Design review of an antibody Fv against an XRE family transcriptional regulator

The target is an XRE family transcriptional regulator, or possibly one domain of it.

Target sequence: MENVQLASRIRAFRKLKGLTQQELAAGTGISLAILGTIERGNRKVSEQELERIASVLNISVEEMQGK

Starting Fv: VH: EVQLVQSGAEVKKPGSSVKVSCKASGYTFNRYQISWVRQAPGQGLEWMGEILPIIGKAYYAQKFQGRVTITADESTSTAYMELSSLRSEDTAVYYCARFTLSSKNKSTYWGQGTLVTVSS VL: NFMLTQPHSVSESPGKTVTISCTRSSGSIKYEYVQWYQQRPGSAPTTVIYRNNERPSGVPDRFSGSIDSSSNSASLTISGLKTEDEADYYCQSYDIGTVSWVFGGGTKLTVL

In silico complex, binder last:
């Protein structure tokens, strides 16, 4: 399932940058509840959400997606 | 339009500290990281660290860990870089910059630079 | 932990084309965006290429950026060289492993 793969990569990159979920939520403007759902693979990540997450993590959307 | 305006040049003695300000305008300050970069005379660009203002979390290059402190004041849209225990080798132009990348941005942005001269 | 290697200097005549390379020492260059900065003497750097190949507003279309995965490098190409292009040029990319921005060593472009 692509949501689960993307979720795992988001969590891994967040941890590499030393951010808690709460910190990433604050940085992206995505609520903590929604970010938690995204990282568990229980929500499809919108293009806009993915861009904001990638921006806070300073990586390309392609790398977030494993391409 | 995005602008980063820095405080004026400083002359400092060895062993002292310097604090350079970077006032941002033209965007939502707390959503974008602010980096600090220095350039010694005749030398290349050297990244010192950055802060994400909404969190107040800073990251530092290993070379500067323990001597540099980067902070942000959301109410004035201003970032600060403080470098302590100054040596003559710290003589450089110090830049703030916004390096955050997104599809909505058209560029990265630089301040005008602040010359810090460390001499006895 | 990677380095970005640029030639120390390049030169070319007005009207010609020059390419400045930026080679990444480890990890794939295709995953981290590369920016290019122009710095004239006594001035702050300015962005000429954003996110590998995008030109900021006001940057002439004779400036272009590209990525070559096989050589693990980025390139800045300047066609129709003008004397005002004489400057130092830096590439830059992000290192998530050390949570830091990395600059190339810089290239002095001389237009003769």
């Amino acid at each position: 399932m692509e949501n689960v793969q993307l979720a795992s990569r988001i969590r891994a990159f967040r941890k590499l940058k030393g951010l808690t979920q709460q910190e990433l939520a604050a940085g992206t403007g995505i609520s903590l509840a929604i970010l938690g759902t995204i990282e568990r693979g229980n929500r499809k990540v919108s293009e806009q959400e993915l861009e904001r997450i990638a921006s806070v993590l300073n990586i390309s959307v392609e790398e977030m997606q494993g391409k | 339009e995005v602008q980063l305006v820095q405080s004026g040049a400083e002359v400092k003695k060895p062993g002292s500290s310097v604090k350079v300000s970077c006032k941002a305008s033209g965007y939502t300050f707390n959503r974008y990281q602010i980096s600090w970069v220095r350039q010694a005379p005749g030398q290349g660009l050297e990244w010192m660290g950055e802060i994400l203002p909404i969190i107040g979390k800073a990251y530092y290059a290993q070379k500067f860990q323990g001597r540099v402190t980067i902070t942000a004041d959301e109410s004035t849209s201003t970032a600060y870089m403080e470098l302590s225990s100054l040596r003559s080798e710290d003589t450089a132009v110090y830049y703030c910059a916004r390096f955050t990348l997104s599809s909505k941005n058209k560029s990265t942005y630089w301040g005008q630079g602040t010359l810090v001269t460390v001499s006895s | 932990n990677f380095m970005l290697t640029q030639p120390h200097s390049v030169s070319e005549s007005p009207g010609k084309t020059v390419t400045i390379s930026c080679t990444r020492s480890s990890g794939s260059i295709k995953y981290e965006y590369v920016q290019w900065y122009q710095q004239r003497p006594g001035s702050a750097p300015t962005t000429v290429i954003y996110r590998n190949n995008e030109r900021p507003s006001g940057v002439p279309d004779r400036f272009s950026g590209s990525i070559d995965s096989s050589s693990n490098s980025a390139s800045l190409t300047i066609s129709g060289l003008k004397t005002e292009d004489e400057a130092d040029y830096y590439c830059q990319s992000y290192d998530i492993g050390t949570v830091s921005w990395v600059f190339g060593g810089g290239t002095k472009l001389t237009v003769l």

The site spans two stretches of the target. One runs from helical F13, L16 and K17 through loop residues G18 and L19 to helical E23, A26, G27 and T28. The other runs from helical E51, R52, S55, V56 and L57 through the N58, I59 and S60 loop to helical E62 and E63.

All structures here are computed, so every effect on binding is a prediction and not a measurement. Heavy and light residues belong to the Fv and are numbered sequentially along each chain. Each candidate is built on and compared with the current lead, initially the starting Fv.

Upon heavy L52->I and heavy Y59->R, the complex is predicted to form far less readily, and neither substitution is kept. In the lead, heavy L52 grazes target V56, while heavy Y59 lies against target K17 and hydrogen bonds to its backbone. The candidate cannot be placed reliably on the target. An arginine beside that lysine may be repelled, but its effect cannot be separated from that of the isoleucine.

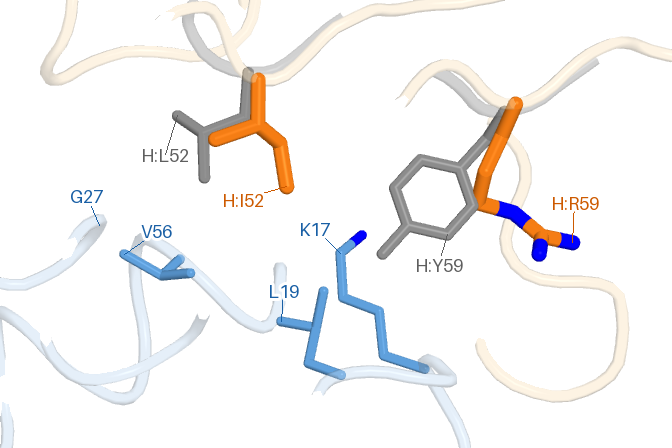
Heavy L52->I and Y59->R near target K17, L19, G27 and V56, with old side chains gray, new ones orange and target residues blue. In every panel, a dashed line is a polar contact in that particular model; some don't hold up in repeat predictions, and the text doesn't count them.

With heavy S102->T and light K30->R, predicted binding holds about steady, and the lead stays. Heavy S102 skims target E51 and S55, whereas threonine, with its extra methyl group, rests against S55. Light K30 brushes target K67, and arginine finds no lasting partner. These small shifts appear either to matter little or to cancel.

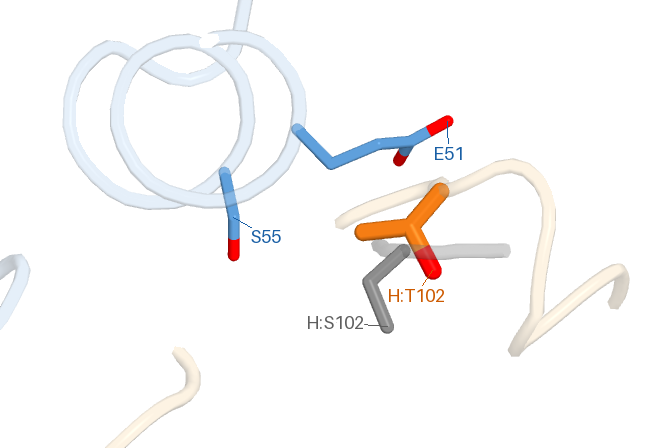
Heavy S102->T beside target E51 and S55.

The heavy Q33->M candidate has a predicted affinity similar to the current lead's and is not adopted. Glutamine hydrogen bonds to target N58 and the backbone of V56. Methionine gives up those bonds and only grazes target K17 and V56, while light Y94 gains a hydrogen bond to K17 that may offset the loss.

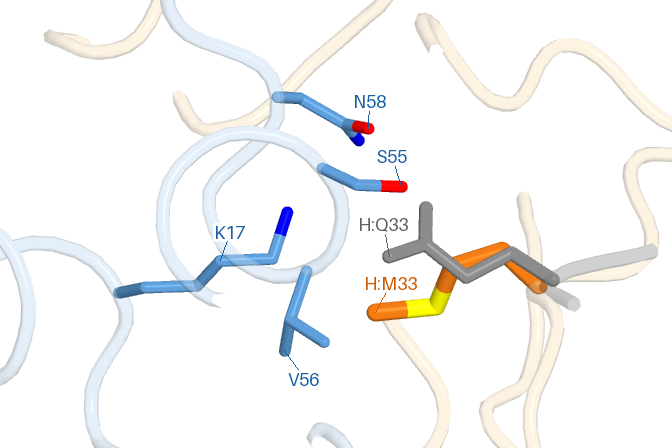
Heavy Q33->M among target K17, S55, V56 and N58.

In the heavy Q33->H candidate, modelled recognition of the target improves, and this becomes the current lead. Histidine trades the glutamine's hydrogen bonds for packing against target V56 and N58. Heavy L101 also gains contact with target I59, and light Y94 a hydrogen bond to target K17. Methionine brings that same bond without an improvement, so the fit of the compact, polar ring is the likelier explanation.

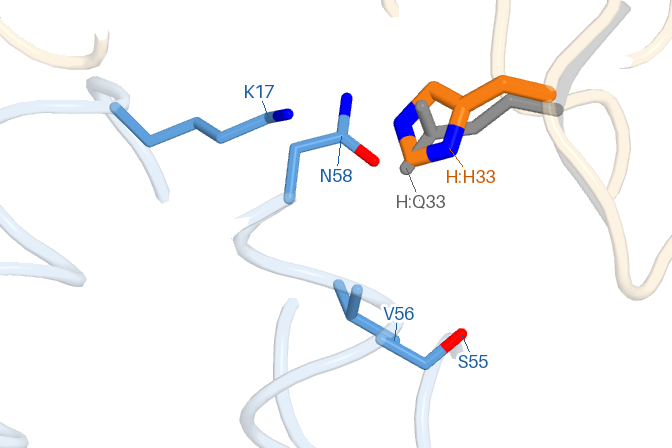
Heavy Q33->H among target K17, S55, V56 and N58.

When you put heavy H33->F and heavy I55->V into the binder, expected affinity falls, so both are dropped. Phenylalanine keeps target V56 but meets K17 in place of N58. At heavy 55, isoleucine covers target L19, E23 and G27, while the shorter valine reaches only E23. Heavy T100 gains a hydrogen bond to target S55 and heavy L101 meets N58, evidently without making up the difference. Either substitution could be responsible.

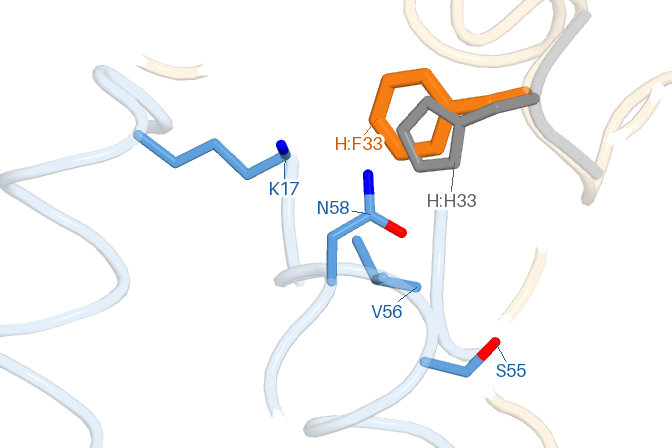
Heavy H33->F with target K17, S55, V56 and N58.

For heavy L52->E with heavy Y59->N, computed affinity is sharply down, and the lead is unchanged. In the lead, heavy L52 sits against target V56, and heavy Y59 holds target K17 through packing and a backbone hydrogen bond. No dependable bound arrangement emerges for the candidate. A carboxylate beside valine is plausibly costly, as is losing the aromatic ring, though neither change is tested alone.

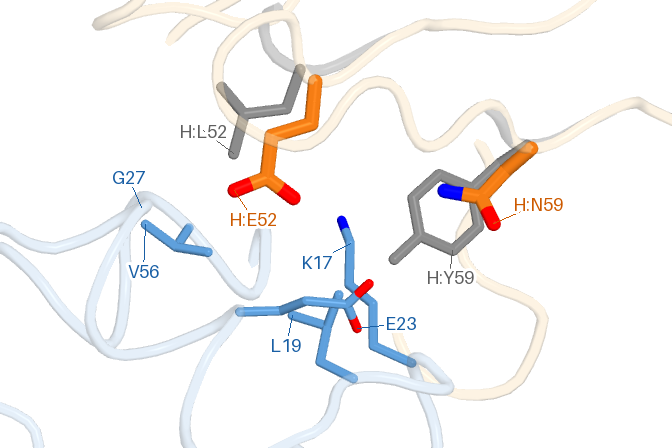
Heavy L52->E and Y59->N, overlaid on the lead's pose, with target K17, L19, E23, G27 and V56.

Upon light G97->V, the complex is predicted to form about as readily, and glycine stays. Neither residue keeps a contact with the target, which suggests that this spot in CDR-L3 has room for a side chain but little for valine to engage.

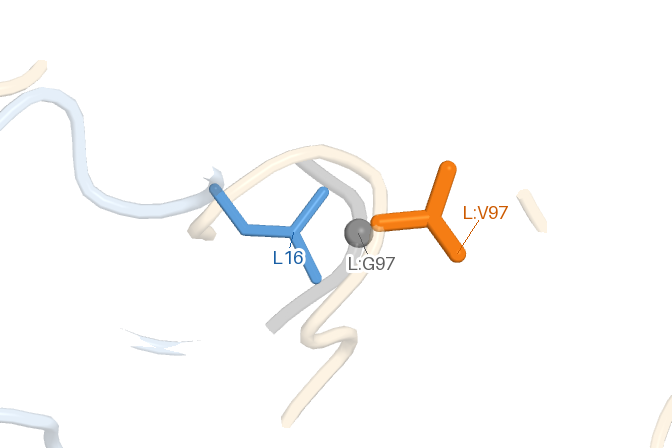
Light G97->V near target L16.

With light Y94->V, predicted binding weakens, so tyrosine is retained. It hydrogen bonds to target K17 and lies against N58, and valine does neither. As a lone substitution, this is good evidence for the position's importance, probably because tyrosine combines a long reach with a polar tip.

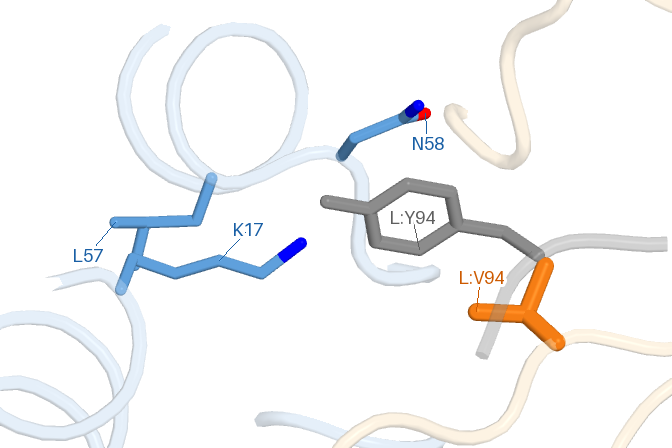
Light Y94->V with target K17, L57 and N58.

The candidate carrying heavy R31->V and heavy T100->K has lower predicted affinity than the current lead and is set aside. Valine removes a positive charge near target R52 and lightly touches G27 and S55. Neither threonine nor lysine at heavy 100 has a stable target partner. Heavy L101 gains contact with target N58, and heavy S102 with target A54. These seemingly helpful changes do not explain the decline.

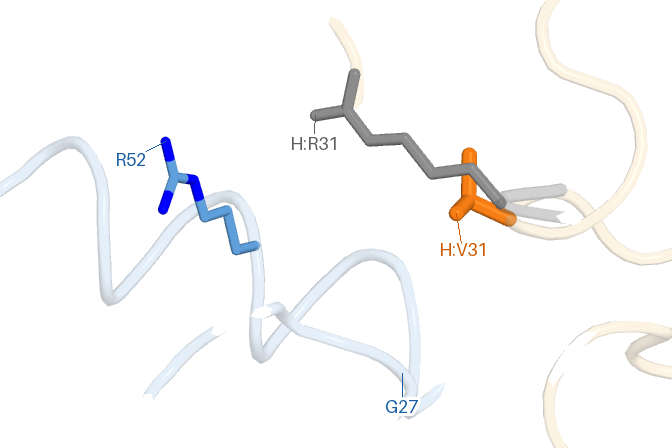
Heavy R31->V near target G27 and R52.

In the heavy K57->D candidate, modelled recognition is far poorer than in the current lead, and lysine stays. It lies along target L19 and hydrogen bonds to the backbone of G18, whereas the aspartate version has no trustworthy placement. Aspartate is short, cannot donate that bond and would bring negative charge near target E23, any of which could contribute.

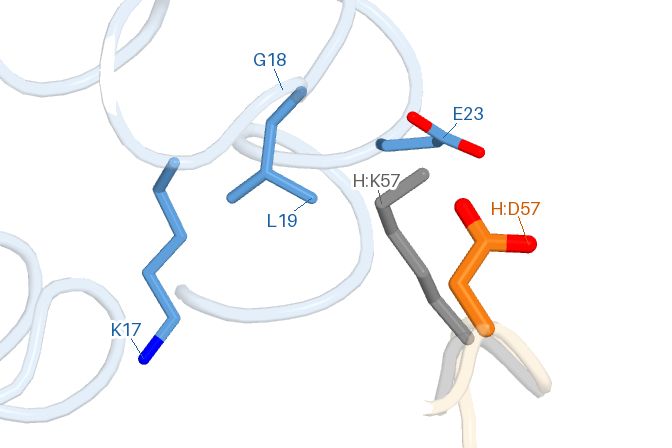
Heavy K57->D, overlaid on the lead's pose, with target K17, G18, L19 and E23.

When you put light K30->R and light Y31->V into the binder, expected affinity rises, and both enter the current lead. Light 30 has no lasting target contact before or after, and light 31 only grazes target E63 in either form. The visible gain is nearby, where light Y33 now packs against target E62. The pair may let CDR-L1 settle differently, but neither substitution can be credited alone.

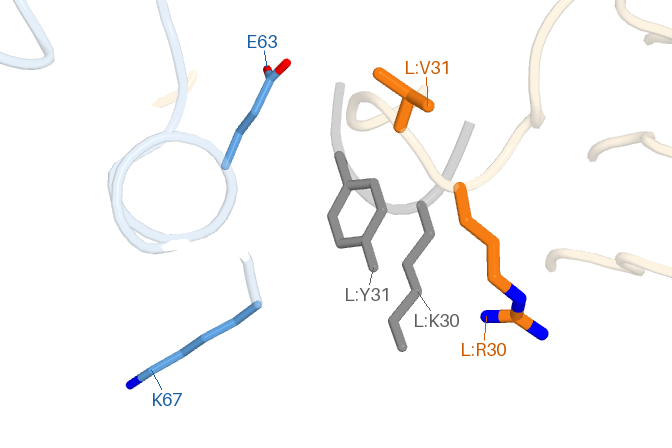
Light K30->R and Y31->V near target E63 and K67.

For light Y33->G with light E54->N, computed affinity is down, and neither is carried forward. Light Y33 lies against target S60 and E62 and hydrogen bonds to E62, all of which glycine loses. Light 54 does not engage the target in either form, so the missing tyrosine is the more plausible cause, although this pairing cannot establish it.

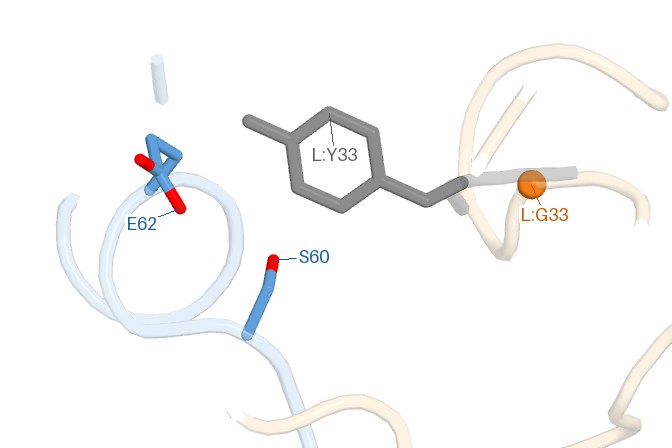
Light Y33->G beside target S60 and E62.

Upon light R30->K and light Y33->G, the complex is predicted to form less readily, and the lead stands. Light 30 remains without a target partner, and glycine again gives up target S60 and E62. Light V31 gains packing on target E63, but light Y94 loses its hydrogen bond to target K17 and light I96 its contact with that lysine. The disturbance thus seems to spread into CDR-L3.

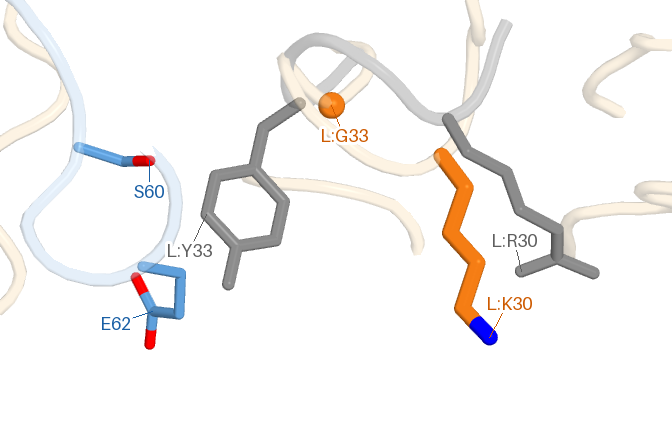
Light R30->K and Y33->G with target S60 and E62.

With light Y33->N alone, predicted binding weakens, and tyrosine is kept. Asparagine just reaches target S60 and loses both the packing and the hydrogen bond at E62. This isolates the position and agrees with both glycine candidates: a small side chain, even a polar one, apparently cannot span the distance that tyrosine covers.

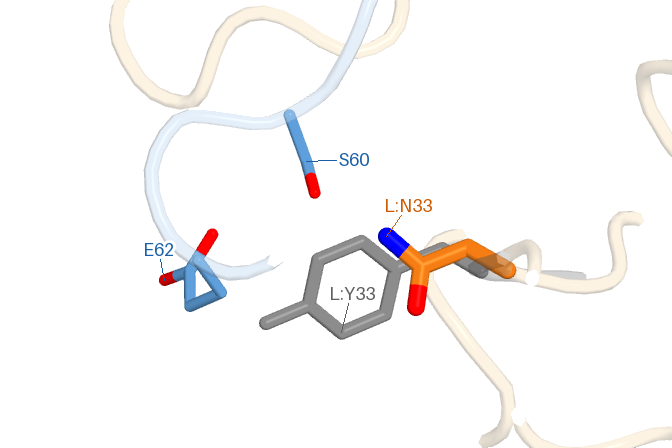
Light Y33->N beside target S60 and E62.

The candidate with heavy N105->V and heavy T108->N has higher predicted affinity and becomes the current lead. Neither CDR-H3 position holds a target contact before or after, so direct contacts do not account for the gain. An effect on the loop's shape is possible, and the share of each substitution is unknown.

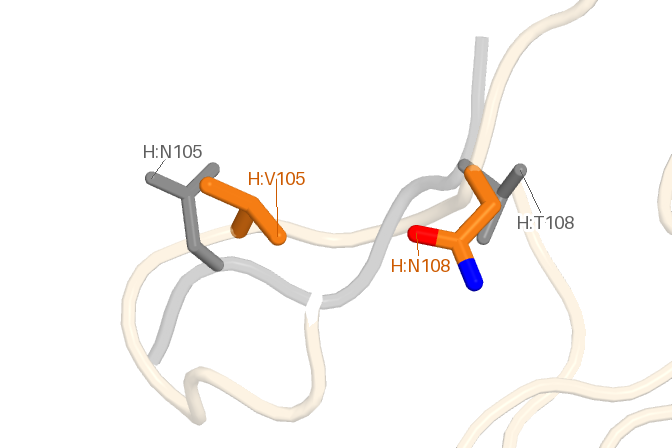
Heavy N105->V and T108->N, with no target residue close enough to be drawn.

In the candidate combining heavy K57->S and light W101->S, modelled recognition is poorer than in the current lead, and both are discarded. Heavy K57 rests on target L19, while serine only skims L19 and E23. Light W101 has a marginal contact with target N58 that serine loses. Reduced packing at either place could explain the result, and removing a tryptophan might also loosen the neighboring loops.

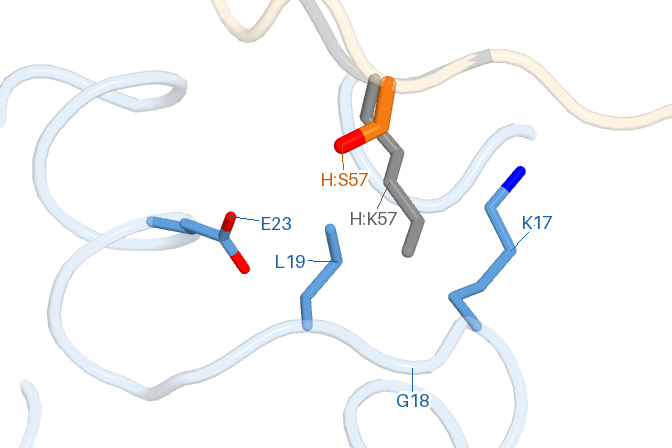
Heavy K57->S with target K17, G18, L19 and E23.

When you put heavy L101->M and light E32->A into the binder, expected affinity falls, and the lead is retained. Leucine sits against target I59 and S60, whereas methionine shifts to N58 and I59. Light E32 packs against target S60 and hydrogen bonds to its side chain and backbone, none of which alanine preserves. Target E62 also loses its packing with light Y33 and its salt bridge with light R51, and light Y94 leaves target I59. Light V31 gains contact with target E63, but the wider network appears to loosen, through either substitution or both.

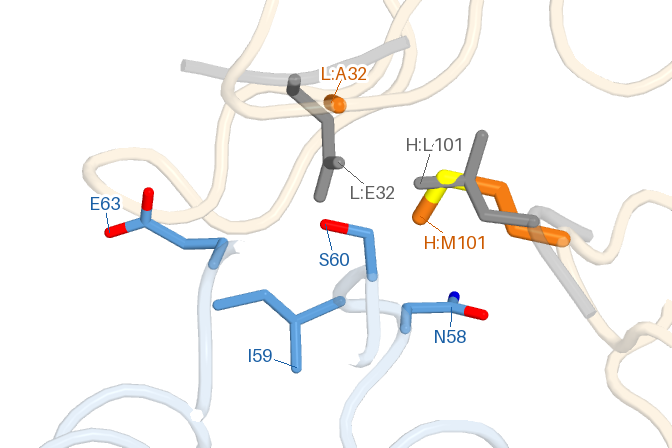
Heavy L101->M and light E32->A with target N58, I59, S60 and E63.

The best design overall carries heavy Q33->H, N105->V and T108->N together with light K30->R and Y31->V. It is predicted to bind far better than the starting Fv, and its interface is modelled with confidence.

Final Fv: VH: EVQLVQSGAEVKKPGSSVKVSCKASGYTFNRYHISWVRQAPGQGLEWMGEILPIIGKAYYAQKFQGRVTITADESTSTAYMELSSLRSEDTAVYYCARFTLSSKVKSNYWGQGTLVTVSS VL: NFMLTQPHSVSESPGKTVTISCTRSSGSIRVEYVQWYQQRPGSAPTTVIYRNNERPSGVPDRFSGSIDSSSNSASLTISGLKTEDEADYYCQSYDIGTVSWVFGGGTKLTVL

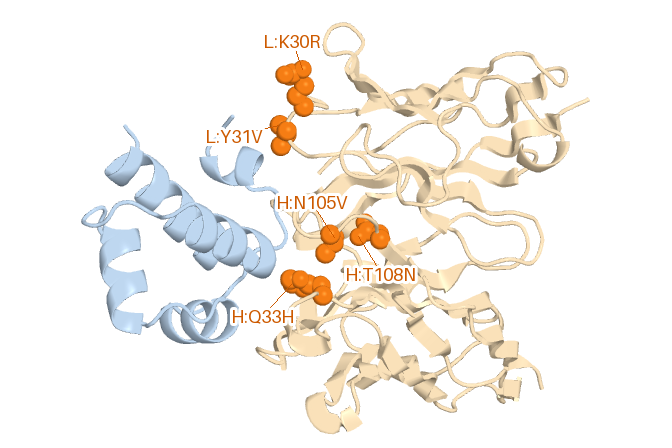
The whole final complex, with the target pale blue, the binder pale orange and side chains that differ from the start as orange spheres.

The predictions favor a binder that grips both the target's K17 to L19 turn and its V56 to E62 stretch. Single substitutions give the firmest guidance: histidine at heavy 33 against target V56 and N58, a long, positive lysine at heavy 57 along target L19, tyrosine at light 94 linking target K17 and N58, and tyrosine at light 33 reaching target S60 and E62.

Paired substitutions suggest, less firmly, keeping aliphatic side chains at heavy L52, I55 and L101, an aromatic hydrogen bond donor at heavy Y59, and an acceptor for target S60 at light E32. The final model also pairs heavy E50 with target K17 and light R51 with target E62 in salt bridges, and sets hydrophobic light I96 against target F13, K17 and I59, though these binder positions are untested.

The predictions disfavor an acid at heavy 57, small replacements for light Y33 or Y94, and changing heavy L52 and Y59 together, which is very costly in both combinations tried. They favor the pairs light R30 with V31 and heavy V105 with N108 despite little direct contact, so loop positions beside the interface are worth varying while the main contacts stay intact.